# Designing a minibinder against a Dyadobacter MarR family regulator

The site on this MarR family transcriptional regulator from Dyadobacter mixes hydrophobic helix surfaces with charged side chains and loops. A binder had to cover the nonpolar parts without leaving polar groups stripped of water and unpaired. All structures and binding effects here were predicted by computation, not measured in experiments.

Target sequence: MKKDSILTVFFSAIEKDQRLGISHIGLCVTLICLWEKQGFKGPVDAFGKEIMRLSRIASTATYQKLLRQLVQYGYIRYLPSYYKGKASKIFLYLKPSEERGD

Starting binder: MTLSEEQKAALREFAAEAARRTGDDDKPEAVADFVFAAFDSLRELARRSGDPRELRRLFFRLLRILLRRAGERRPSPSYRRLLAALREEIE

Each trial was compared with the template, the best design up to that point. Residues belong to the binder unless marked as the target's.

## Trial 1: F34H and A37Q

With F34H and A37Q, the predicted association with the target deteriorated. On helix 2, F34 had rested against target S23 and I57, and A37 against target S55 and R56. The variant could not be placed reliably, so neither new side chain could be assessed separately.

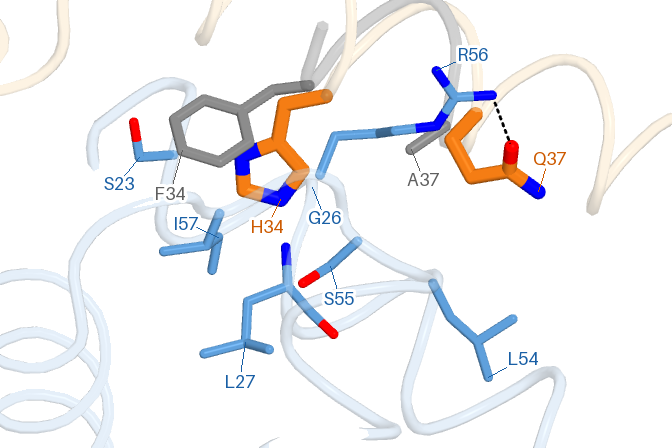
F34H and A37Q near target S23, S55, R56 and I57, with old side chains in gray, new ones in orange and target residues in blue. Dashes in these pictures mark polar contacts in a single prediction; some don't hold up in repeat predictions, and the text doesn't count them.

## Trial 2: T22L and D24I

The T22L and D24I variant was dropped, with weaker predicted binding. T22 on helix 1 and D24 in the following loop had only grazed target I22. Hydrophobic replacements might have suited that neighbor, but no dependable complex emerged, and the old contacts did not explain the loss.

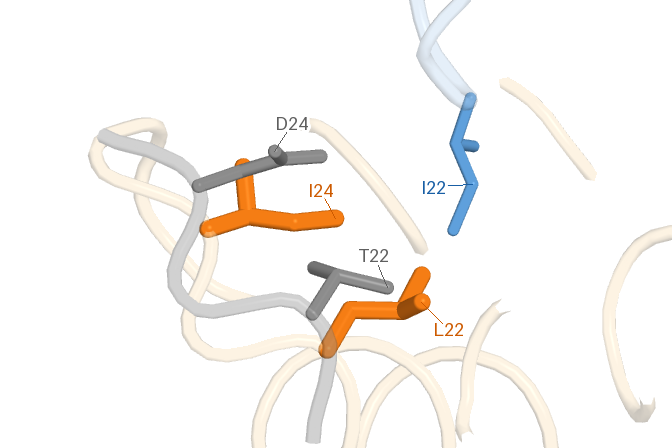
T22L and D24I beside target I22.

## Trial 3: R57Q and L58E

Against R57Q and L58E, the template held the advantage in predicted binding. On helix 3, R57 had only brushed target T8, whereas L58 lay against target L7 and F11. The variant's position was uncertain, but a carboxylate would plausibly be costly on that nonpolar patch.

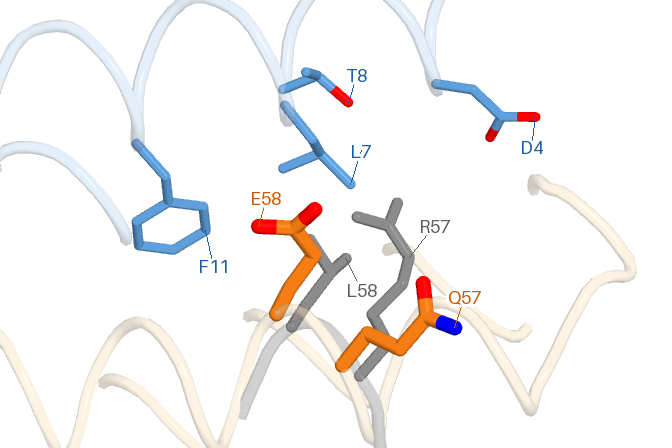
R57Q and L58E with target L7, T8 and F11.

## Trial 4: F34H and L45I

Following F34H and L45I, the target was predicted to be bound better. H34 kept the phenylalanine's contacts and added hydrogen bonds to target S23 and the backbone of target R56, as a polar ring can. Further along helix 2, I45 retained target L7 and E36 and also reached target C33.

D26 lost its hydrogen bond to target S23, and D33 its salt bridge with target R56. Both replacements entered the template, their separate contributions unknown.

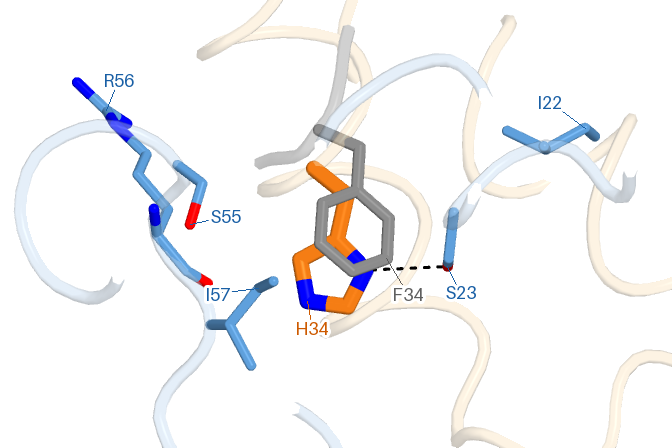
F34H with target S23, R56 and I57.

## Trial 5: V31L and A37E

With V31L and A37E, the modelled association deteriorated sharply, leaving no trustworthy arrangement of the complex. V31 on helix 2 had contacted target I22. Glutamate at 37 might have paired with target R56, but either enlargement could have crowded the interface.

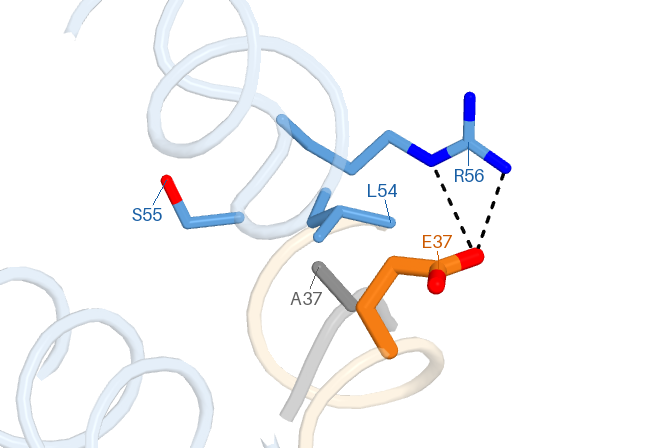
A37E beside target L54, S55 and R56.

## Trial 6: A38Y and E54F

The A38Y and E54F variant was discarded, its predicted binding far weaker. E54F removed a negative charge on helix 3 near target D4, which in principle relieves repulsion. A38 on helix 2, however, had sat against target V29, perhaps with no room for a ring. No reliable complex was available to check this.

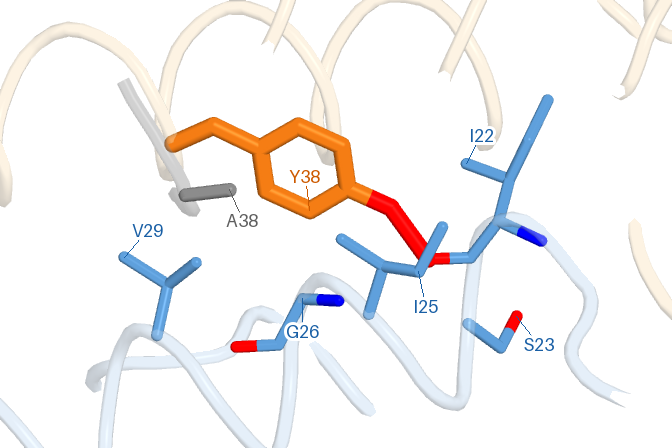
A38Y near target I25, G26 and V29.

## Trial 7: L42I and S49Y

Between the template and the variant with L42I and S49Y, predicted binding favored the template. On helix 2, I42 kept leucine's contact with target F11 but lost target V29. S49 had skimmed target K3, while Y49 lay against target K3 and E36 and hydrogen-bonded to the latter. R48 lost contact with target K37. Evidently an added hydrogen bond did not guarantee a gain.

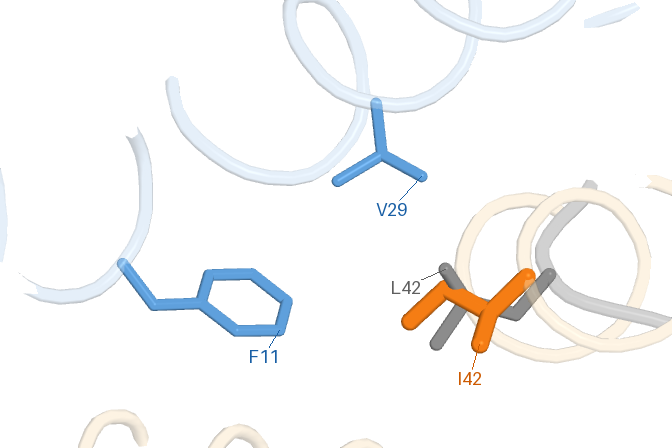
L42I with target F11 and V29.

## Trial 8: A38E and R69N

Following A38E and R69N, the target was expected to be bound far more weakly, and the binder's placement was unresolved. R69 on helix 3 had hydrogen-bonded to the backbone of target I14, D17 and L20, probably beyond asparagine's reach. A38E also put a charge where alanine had met hydrophobic target V29. Either could have been responsible.

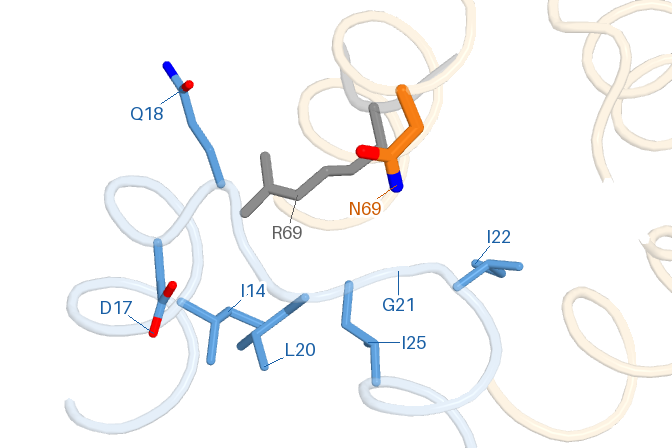
R69N near target I14, D17 and L20.

## Trial 9: L62F and L67R

With L62F and L67R, the predicted association improved. On helix 3, L62 had made only glancing contact with target F11 and I25, while F62 settled against both, although L66 lost target I25. Position 67 had no persistent target contact before or after. Better filling by the ring was the likelier cause, though it was not tested alone. Both replacements were carried forward.

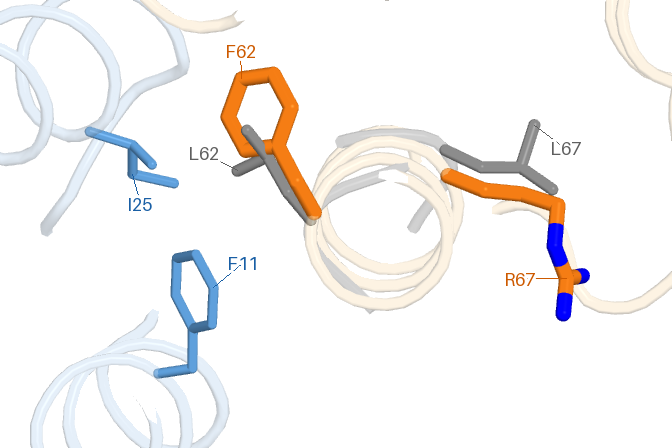
L62F and L67R, shown with target F11 and I25.

## Trial 10: R48P and R69Q

The R48P and R69Q variant was set aside for poorer predicted binding. Proline gave up the salt bridge from R48 to target E36 and its contact with target K37, and may have distorted helix 2. Q69 still hydrogen-bonded to the backbone of target I14 and D17, but no longer to target L20.

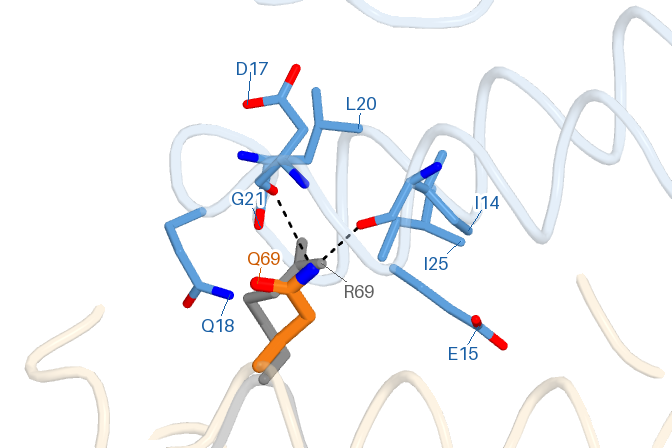
R69Q with target I14, D17 and L20.

## Trial 11: F36Y and A38G

The comparison of F36Y and A38G with the template was about a tie in predicted binding. On helix 2, Y36 leaned more fully on target R56 than phenylalanine had, while G38 loosened the contact with target V29. F62 gained target V29, and D40 lost its salt bridge with target R56. Gains and losses may have cancelled, and the template stayed.

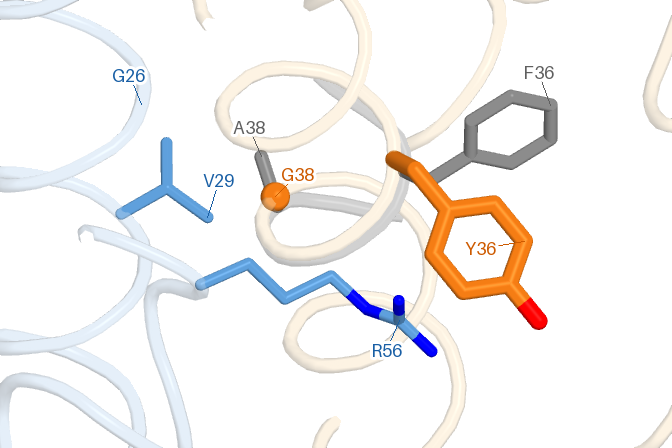
F36Y and A38G with target G26, V29 and R56.

## Trial 12: L42I

Following L42I alone, the target was predicted to be bound more tightly, and the replacement was kept. Leucine had pressed against target L7 and V29, whereas isoleucine only lightly met these and target F11. D26 gained a hydrogen bond to target T62, but the contacts offered no clear explanation. The contrast with trial 7 could reflect the absence of S49Y or the changed template, which now included F62.

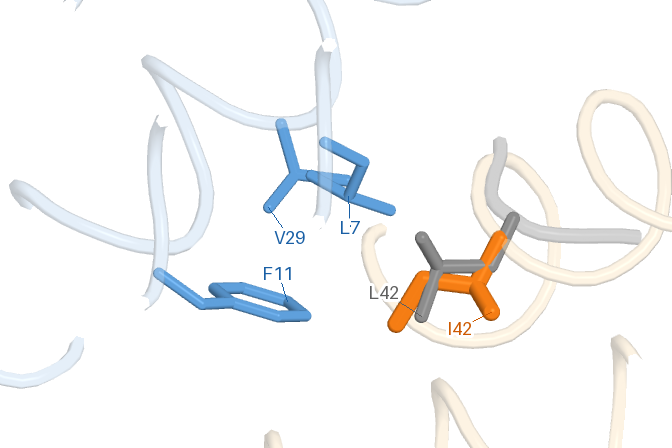
L42I with target L7, F11 and V29.

## Trial 13: E29D and S41L

With E29D and S41L, the computed association deteriorated greatly. On helix 2, position 29 had no lasting target contact in either form, and L41 added target T30 to serine's contacts with target V29 and C33. Elsewhere, the links from D25 to target K65, D26 to target T62 and D40 to target R56 disappeared. The branched leucine may have shifted the binder, though E29D could not be excluded.

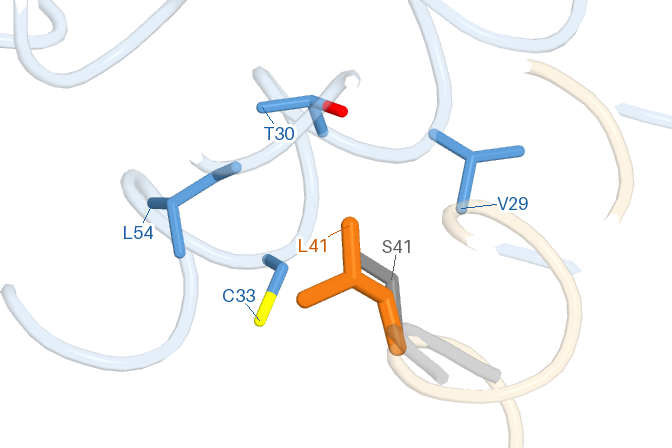
S41L with target V29, T30 and C33.

## Trial 14: R69K

The R69K variant brought no appreciable gain or loss in predicted binding and was not adopted. Lysine kept hydrogen bonds to the backbone of target D17 and L20, lost those to target I14 and E15, and lay along target I25. A long, positive side chain able to reach backbone carbonyls seemed sufficient.

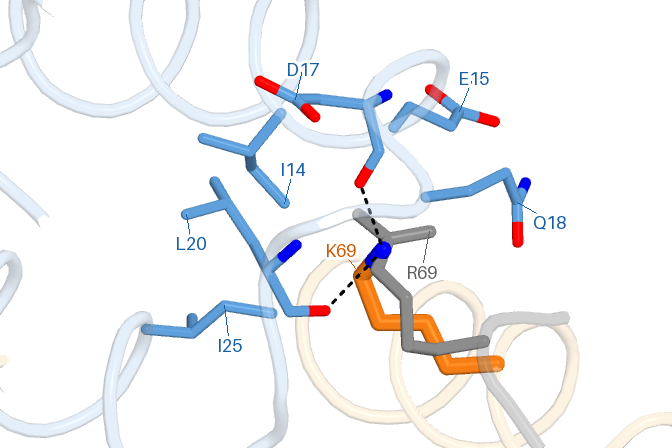
R69K with target I14, E15, D17, L20 and I25.

## Trial 15: A37Q

Against A37Q alone, the template had a large advantage in predicted binding. Glutamine added target L54 to alanine's contacts with target S55 and R56, but the salt bridge from D40 to target R56 was lost. Together with trials 1 and 5, this suggested that position 37 lay too close to the target for a long side chain.

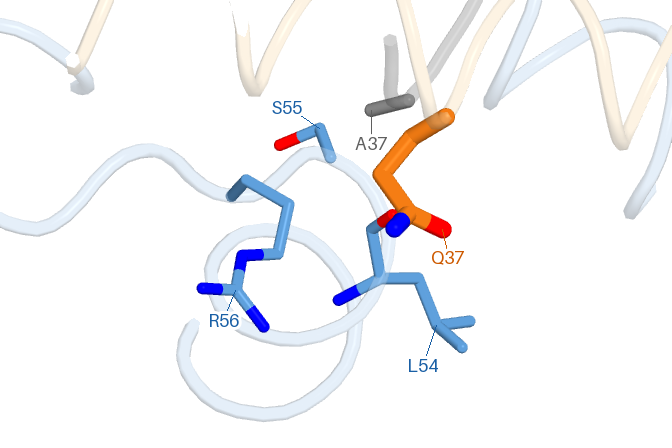
A37Q against target L54, S55 and R56.

## Trial 16: A37G and S41R

Following A37G and S41R, the target was expected to be bound better, and both joined the template. G37 made only light contact with target L54, S55 and R56. R41 left target V29, stretched along target T30, C33 and L54, and hydrogen-bonded to the backbone of the last. D26 gained a salt bridge with target K65, while H34 lost its bond to the backbone of target R56.

Glycine may have made room for arginine, whose flexible chain and polar tip offered what leucine could not. Neither replacement was tested alone.

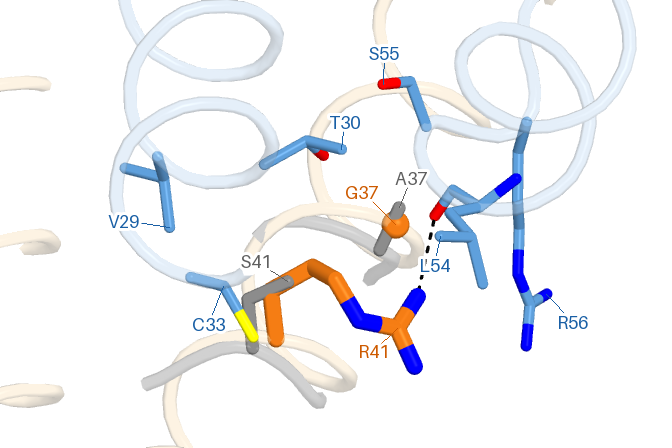
A37G and S41R with target T30, C33, L54, S55 and R56.

## Trial 17: D26E and R41G

With D26E and R41G, the predicted association roughly held, and the template was retained. In the loop, E26 kept the salt bridge with target K65 and added a hydrogen bond to target T62. G41 surrendered arginine's contacts, while A38 regained target V29. Either these changes compensated, or R41 mattered less than its contacts implied.

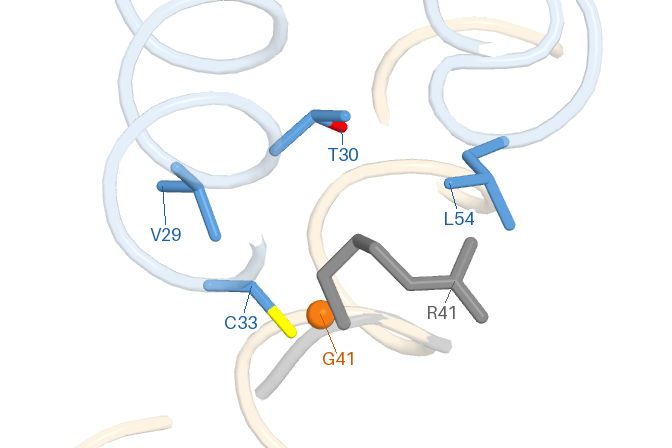
R41G with target V29, T30, C33 and L54.

## The best design and what the predictions favor

The best design came from trial 16 and carried F34H, A37G, S41R, L42I, L45I, L62F and L67R. Its predicted binding was far better than the starting binder's, and its interface was modelled with confidence.

Final binder: MTLSEEQKAALREFAAEAARRTGDDDKPEAVADHVFGAFDRIREIARRSGDPRELRRLFFRFLRILRRRAGERRPSPSYRRLLAALREEIE

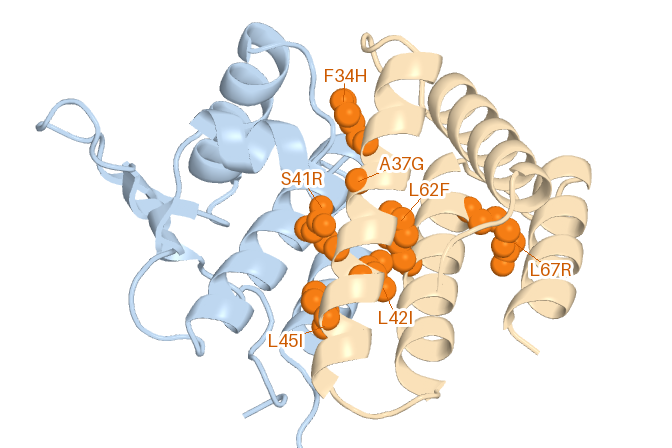
The final complex, with the target in pale blue, the binder in pale orange and side chains that differ from the start as orange spheres.

The predictions favored hydrophobic cover for target L7, F11, I14, I22 and I25, supplied by V31, L58, F62, I65 and L66. Isoleucine suited position 45 and, in the later template, position 42. Histidine at 34 offered both a ring and a hydrogen bond to target S23.

Around this core, the modelled salt bridges joined D26 to target K65, D40 to target R56, R48 to target E36 and R61 to target E15. Position 69 was best served by arginine or lysine reaching the target backbone at D17 and L20. Arginine fitted at 41 alongside G37 but did not appear essential.

The predictions favored alanine or glycine at 37 and 38, and the clearest thing to avoid was glutamine at 37. On evidence from paired replacements only, they also argued against glutamate at 37, 38 or 58, tyrosine at 38, leucine at 41, proline at 48 and neutral amides at 69.